Designing a minibinder for the antitoxin HicB

The surface that the binder covers on HicB, an antitoxin from Microcystis, takes in helices, strands and neighboring loops, and mixes acidic side chains with aromatic and aliphatic ones. The binder is a helical miniprotein of 92 residues.

Target sequence, possibly a single domain of the protein: MSTSNKTKLESLEFYLGLKYPITIYPDDDEGYVSEIKDLPGCFTQGETIEETLANIDDARKLWLETAYEYGDHIPLPSTNIMGEVESF

Starting binder: SAARAFKLLLRLAISLHGAPRRDIRRAIEVIVNHAYKFQRRPLSEEELEEIVEGIMRVFDRAKPAKSSEEIRRFMERSEEFQELIEYIMGLR

Folding the sequences together gives this model.
Amino acid sequence: MSTSNKTKLESLEFYLGLKYPITIYPDDDEGYVSEIKDLPGCFTQGETIEETLANIDDARKLWLETAYEYGDHIPLPSTNIMGEVESF
Amino acid sequence: SAARAFKLLLRLAISLHGAPRRDIRRAIEVIVNHAYKFQRRPLSEEELEEIVEGIMRVFDRAKPAKSSEEIRRFMERSEEFQELIEYIMGLR
Repeated sequence: MSTSNKTKLESLEFYLGLKYPITIYPDDDEGYVSEIKDLPGCFTQGETIEETLANIDDARKLWLETAYEYGDHIPLPSTNIMGEVESF
Repeated sequence: SAARAFKLLLRLAISLHGAPRRDIRRAIEVIVNHAYKFQRRPLSEEELEEIVEGIMRVFDRAKPAKSSEEIRRFMERSEEFQELIEYIMGLR
């Protein structure tokens, strides 16, 4: 099979252990929304920063688990030492 | 709540309006089924496809915008987007 899925070179546990930056935004109404920019669509919300961090951690795990299960590409955290990150 | 669902799906639209369909599908699955808990049960394949198609139609009507603010204004005024939110909230 020539259509290989490169995301399977590492275990799911490898990706679950990576440290993805979390961005938190104050919400216009109340509370906070957060995202992991490296994982497209990984959003959540909470009424406090602490709740929001717990919720985004749950969303991160689900995102990684489903992408891994489907063999989809899993981006590495942008805080990795990649000189080209700043070239755009 | 419906307001929170609207906000998260609006952020999805802003972030993924040019993304491949598979990325949009995964994000919807995360937001609707698990991360925000809009539904008491998992989406069926048909329900998920309907939501994805609805999002894709709204993206097509918005045309690639140059800024997040342009996308936000369009989505906030979109009757089709508001109808999609109502559909999602009715799936229980």

All structures and all effects of sequence changes described here are computed predictions, not measurements. Each trial makes one or more swaps in the current lead, the best-ranked binder so far, which at first is the starting design.

1. What happens when the binder takes A5L in helix 1 and R22A in helix 2? Prediction: The ranking is about the same, and neither swap is kept. One adds nonpolar bulk and the other removes a positive charge. Neither the starting design nor this variant is placed reliably on the target, so contacts cannot explain the result.

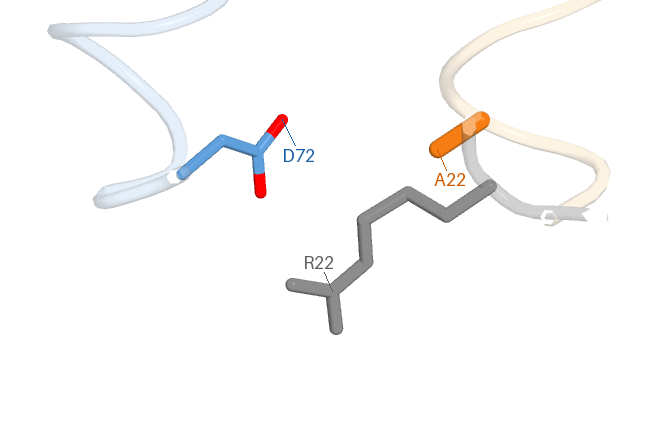
R22A is shown with target D72, with the old side chain gray, the new one orange and target residues blue, as in all the close-ups. Dashes in these pictures mark polar contacts in a single prediction; the text counts only contacts that most of the models share.

2. How does the design fare with R40G in a loop and Y87E in helix 5? Prediction: It ranks about level with the current lead, which stays. Glycine makes a backbone more flexible, and glutamate puts a charge where an aromatic ring was. With the pose still uncertain, neither swap can be tied to the interface.

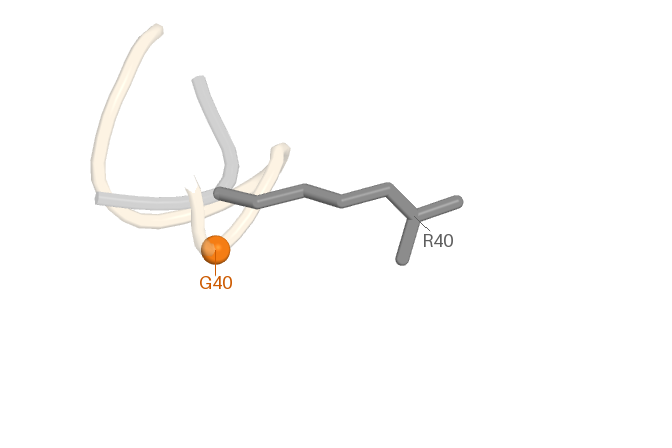
R40G is shown with the old binder laid onto the new pose and no target residue near enough to draw.

3. What does K7F do in helix 1? Prediction: The variant ranks lower and is set aside. A flexible, positive side chain gives way to a rigid, neutral ring. There are no dependable contacts to compare, but losing a positive charge may reduce attraction to this acidic target.

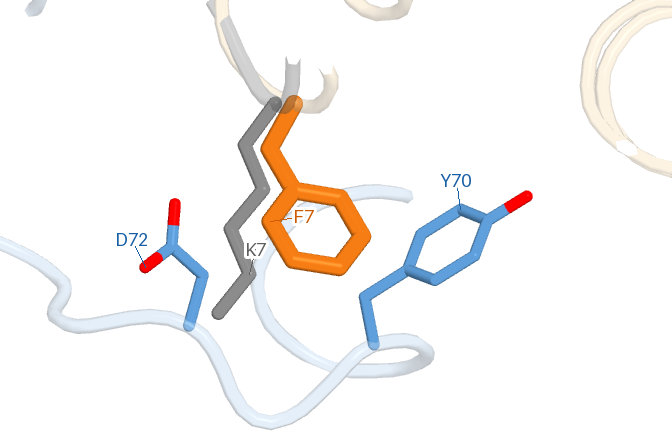
K7F appears with target Y70 and D72, the old binder overlaid on the new pose.

4. What is the effect of R26Q in helix 2? Prediction: The modelled interaction gets weaker, so the binder keeps R26. Glutamine can still form hydrogen bonds but cannot make a salt bridge. Arginine's charge or reach may therefore matter, although neither pose is certain enough to identify a partner.

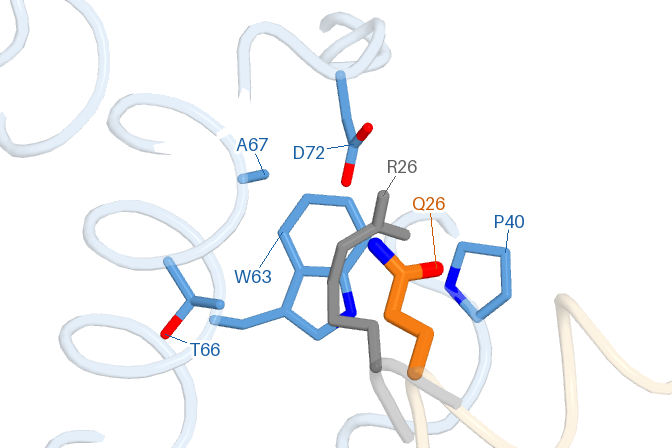
R26Q is shown among target P40, W63, T66, A67 and D72.

5. How does R11N in helix 1 compare with the current lead? Prediction: This swap is computed to be unfavorable and is dropped. Asparagine lacks both the charge of arginine and the long stem that can lie against nonpolar groups. Without a settled pose, it is unclear which loss counts.

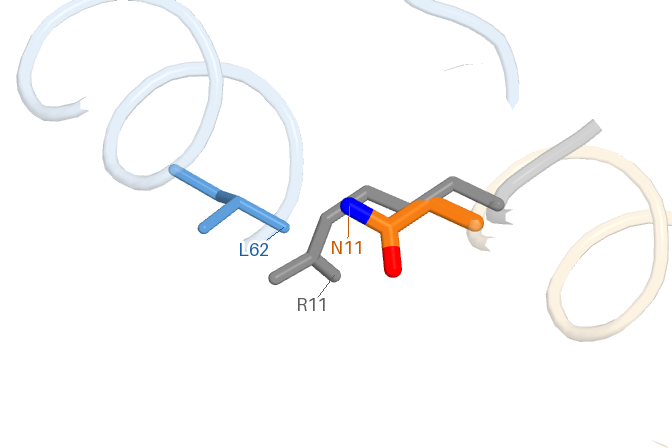
R11N is drawn with target L62, the old binder superimposed on the new pose.

6. What follows from R4Q, near the start of helix 1? Prediction: The ranking hardly moves, and the current lead stands. Contacts remain unresolved, but the result suggests that net charge alone does not decide the ranking, since this swap also removes a positive charge.

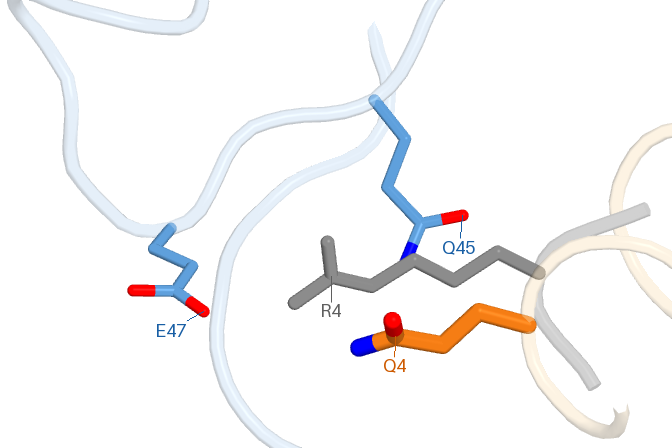
R4Q is shown with target Q45 and E47.

7. What about R4N at the same position? Prediction: The modelled interaction is essentially unchanged, and R4 stays in the binder. Asparagine carries the same amide as glutamine on a shorter stem. Both are tolerated, at least while the binder has no well-defined position on the target.

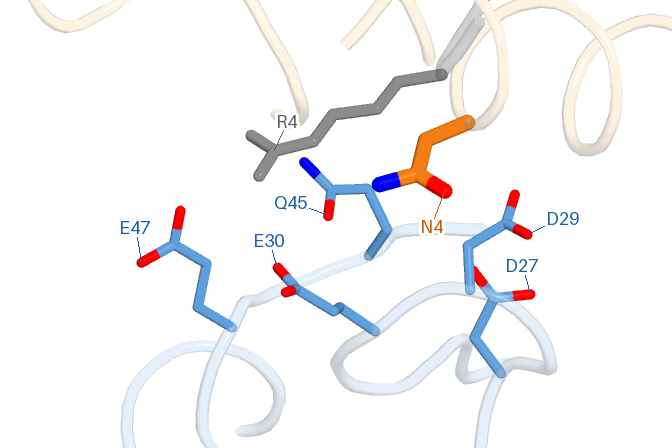
R4N appears with target D27, D29, E30, Q45 and E47.

8. Where does K7V in helix 1 rank? Prediction: It ranks worse than the current lead and is not kept. Valine is a poor helix former, but that would not explain the result with phenylalanine. What the two swaps share is a nonpolar group in place of a positive one, a plausible cause that the uncertain poses cannot confirm.

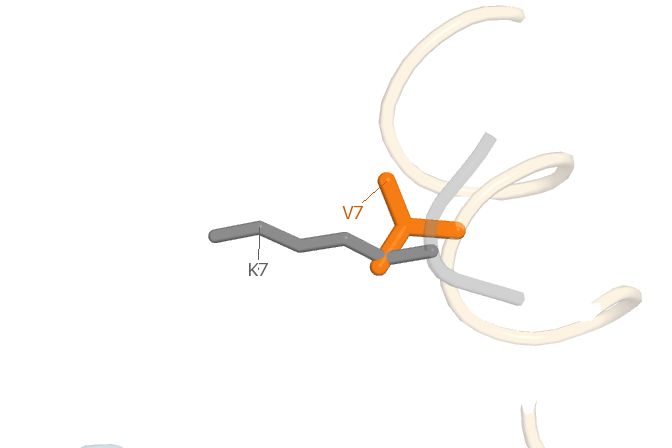
K7V is shown with the old binder overlaid on the new pose and no target residue within drawing range.

9. What comes of pairing L12Q in helix 1 with A27Q in helix 2? Prediction: The pair is predicted to destabilize the complex, and both swaps are dropped. Each replaces a nonpolar side chain with a polar one, which could disturb packing within the binder or against the target. The poses are unreliable, and neither swap can be blamed separately.

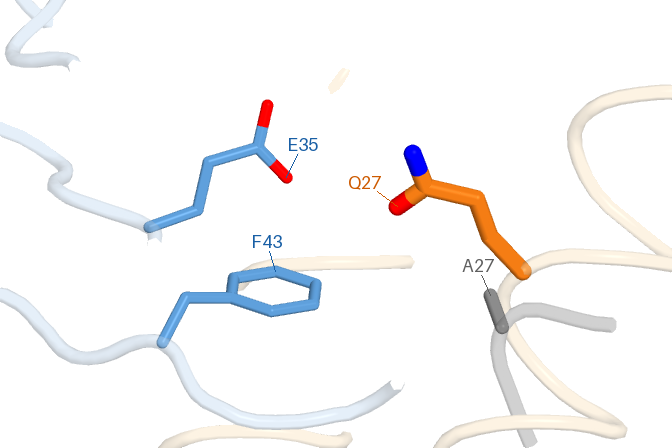
A27Q is drawn with target E35 and F43, the old binder laid onto the new pose.

10. How does the design respond to R22K in helix 2? Prediction: It ranks lower, so the starting design remains the current lead. Lysine keeps the charge but loses arginine's broad guanidinium group. Alanine also lacks that group, yet ranks level when paired with A5L, and no trustworthy contacts explain the difference.

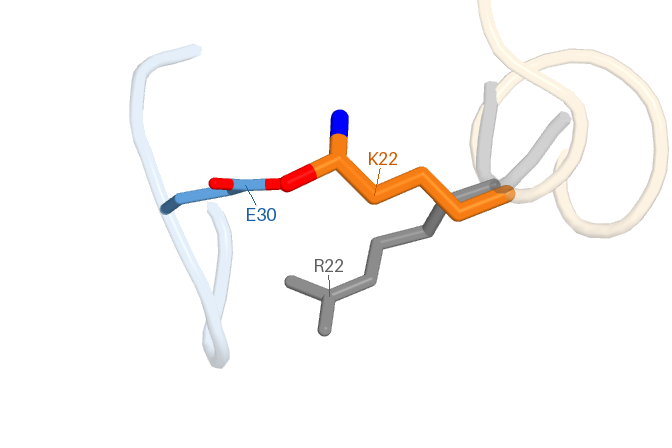
R22K appears with target E30, the old binder superimposed on the new pose.

11. What does E29I do in helix 2? Prediction: The variant ranks higher and becomes the current lead. The binder now has a confident placement, in which I29 just grazes target L62. So light a contact may not be the whole explanation. Removing a negative charge near an acidic target could help as much as adding a nonpolar side chain.

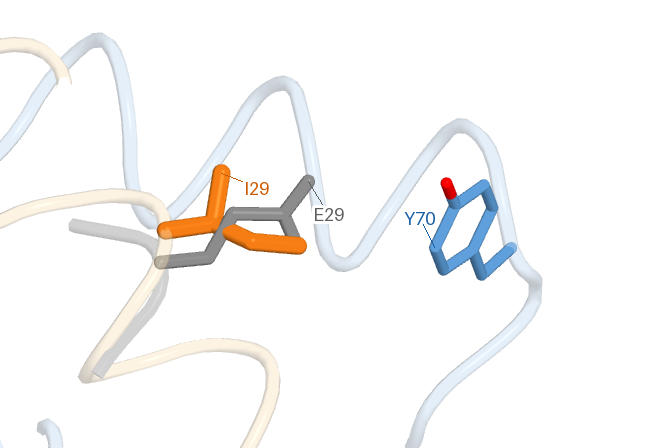
E29I is shown with target Y70.

12. What is the outcome of A3R in helix 1 together with N33K in helix 2? Prediction: The modelled interaction gets far stronger, and both swaps join I29 in the current lead. Binder A3 has no consistent partner, whereas R3 forms salt bridges with target D29 and E30. Binder K33 rests against target L62, as N33 does before the swap, but brings a longer stem and a positive charge. Better charge matching is a likely reason for the gain, though the credit cannot be divided between the swaps.

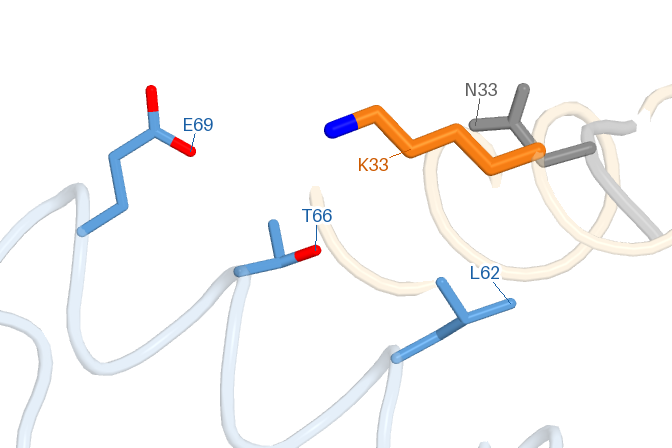
N33K is shown with target L62, T66 and E69.

13. How does R25H in helix 2 fare? Prediction: It ranks about the same and is not carried forward. Binder R25 makes no persistent contact with the target, while the histidine ring lies against target Y70. An added contact, even one between two rings, need not improve the ranking.

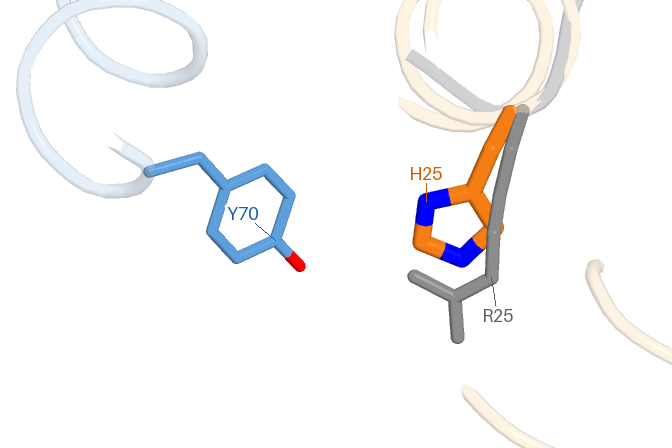
R25H is drawn with target Y70.

14. What happens with F38L, late in helix 2? Prediction: The design ranks far better, and L38 enters the current lead. Phenylalanine and leucine both only brush target N55, so the contacts do not explain this large gain. The smaller side chain might let the helix seat more comfortably, but that is conjecture.

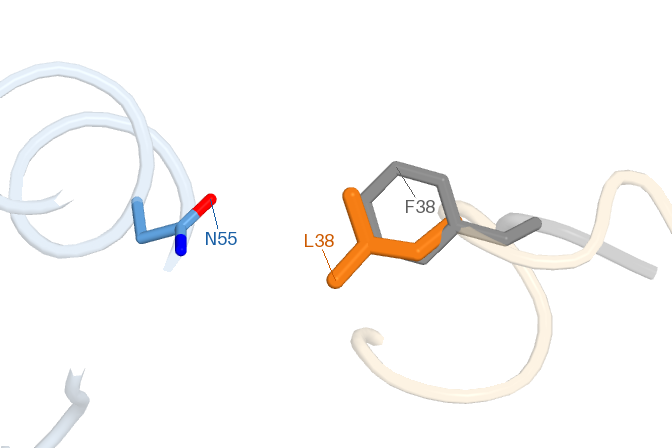
F38L appears with target N55.

15. What is the effect of L12M in helix 1? Prediction: The swap is computed to be roughly neutral, and the binder keeps L12. Leucine sits against target G41 and F43, while methionine retains only a glancing contact with F43. A nonpolar side chain of similar size seems to be acceptable here despite the looser fit.

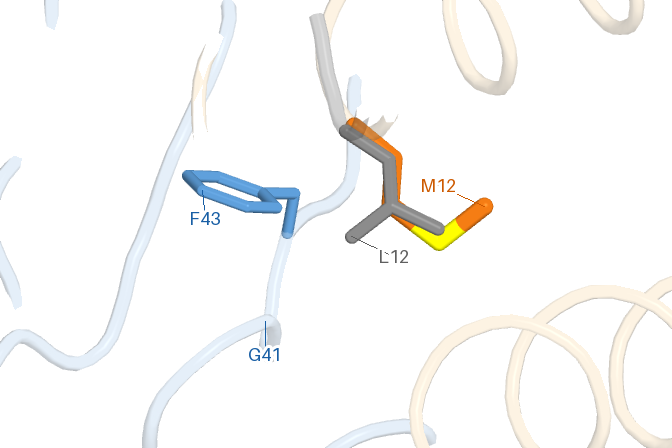
L12M is shown with target G41 and F43.

16. Where does H34K in helix 2 rank? Prediction: It ranks far lower, and H34 stays. The binder's histidine nestles against target N55, D58 and L62 and forms a hydrogen bond with D58. Lysine still lies along N55 and D58, with a hydrogen bond to the former and a salt bridge to the latter, but it loses L62. The salt bridge may fail to repay the cost of partly burying a charge, especially one close to binder K33 and K37.

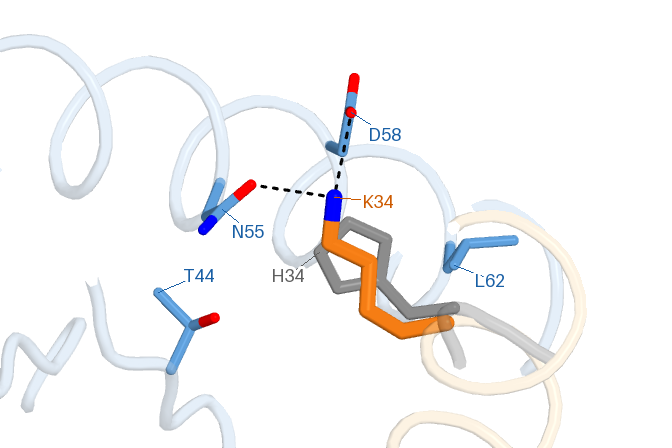
H34K is drawn with target T44, N55, D58 and L62.

17. What comes of H34Q in helix 2 combined with Q82M in helix 5? Prediction: The modelled interaction holds about steady, and the current lead is unchanged. In place of histidine's contacts, Q34 forms hydrogen bonds with target T44, D58 and the backbone of N55, while binder K37 gains packing against D58. Binder position 82 has no lasting target contact before or after. Glutamine also gives up L62, so that loss alone is unlikely to explain the lysine result. A neutral hydrogen-bonding group probably suits the site better, although compensation by Q82M cannot be excluded.

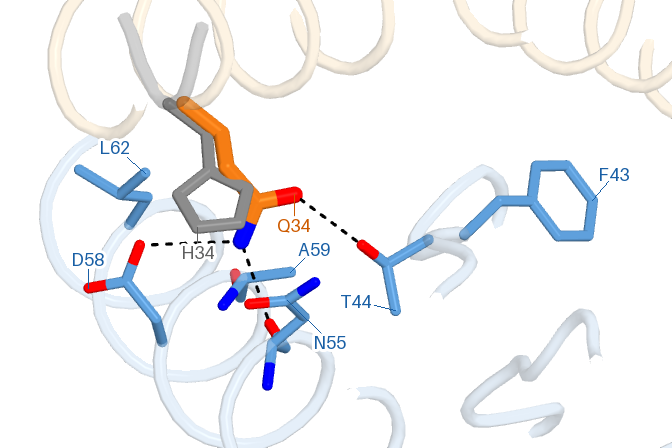
H34Q is shown among target F43, T44, N55, D58, A59 and L62.

18. What does R22E do in helix 2? Prediction: It is predicted to destabilize the complex greatly and is dropped. Binder R22 forms a salt bridge with target D72, whereas E22 finds no stable partner. Reversing the charge probably turns attraction into repulsion. The earlier lysine and alanine variants, though poorly placed, caution that charge is not the whole story at this position.

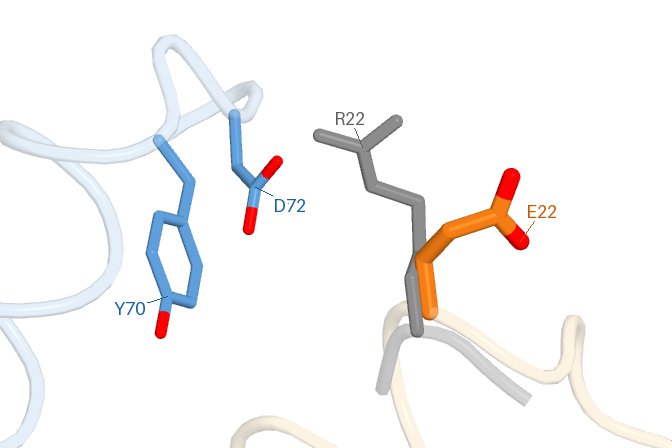
R22E appears with target Y70 and D72.

The best design overall is the one from trial 14. It carries A3R, E29I, N33K and F38L, and ranks far higher than the start.

Final binder: SARRAFKLLLRLAISLHGAPRRDIRRAIIVIVKHAYKLQRRPLSEEELEEIVEGIMRVFDRAKPAKSSEEIRRFMERSEEFQELIEYIMGLR

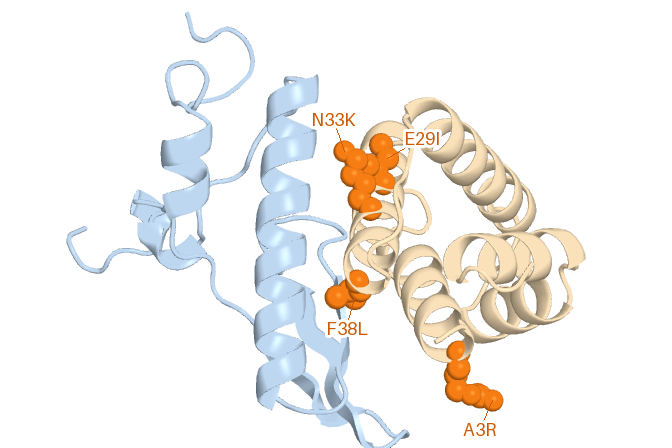
The whole final complex is shown with the target pale blue, the binder pale orange and the side chains that differ from the start as orange spheres.

The predictions favor a binder that covers HicB's nonpolar patches and meets the surrounding acids with positive side chains. On helix 1, binder L8, R11, L12 and S15 gather around target F43, and binder L16 covers target P40 and G41. Binder K7 forms salt bridges with target D27 and D29, which may explain why nonpolar replacements rank lower. Binder R4 pairs with target E51, though amides are tolerated there in the starting design. R3 is favored jointly with K33, but its salt bridges are not among the final design's main contacts.

On helix 2, the modelled interface relies on nonpolar packing by binder A27 against target G41, I29 against target Y70, and V30 against target A59, L62 and W63. Binder K33 also leans on L62. Arginine is favored at binder positions 22 and 26, both paired with target D72, and R26 additionally lies across target W63, T66 and A67. Target D58 takes a salt bridge from binder K37 and a hydrogen bond from position 34, where histidine or perhaps glutamine fits. Leucine is preferred to phenylalanine at binder position 38.

The predictions argue against glutamate at binder positions 22 and 29, lysine at 22 or 34, nonpolar residues at 7, and shorter amides in place of arginine at 11 or 26. They favor positive charge at particular sites on this acidic surface, and a new salt bridge is no guarantee of a higher rank.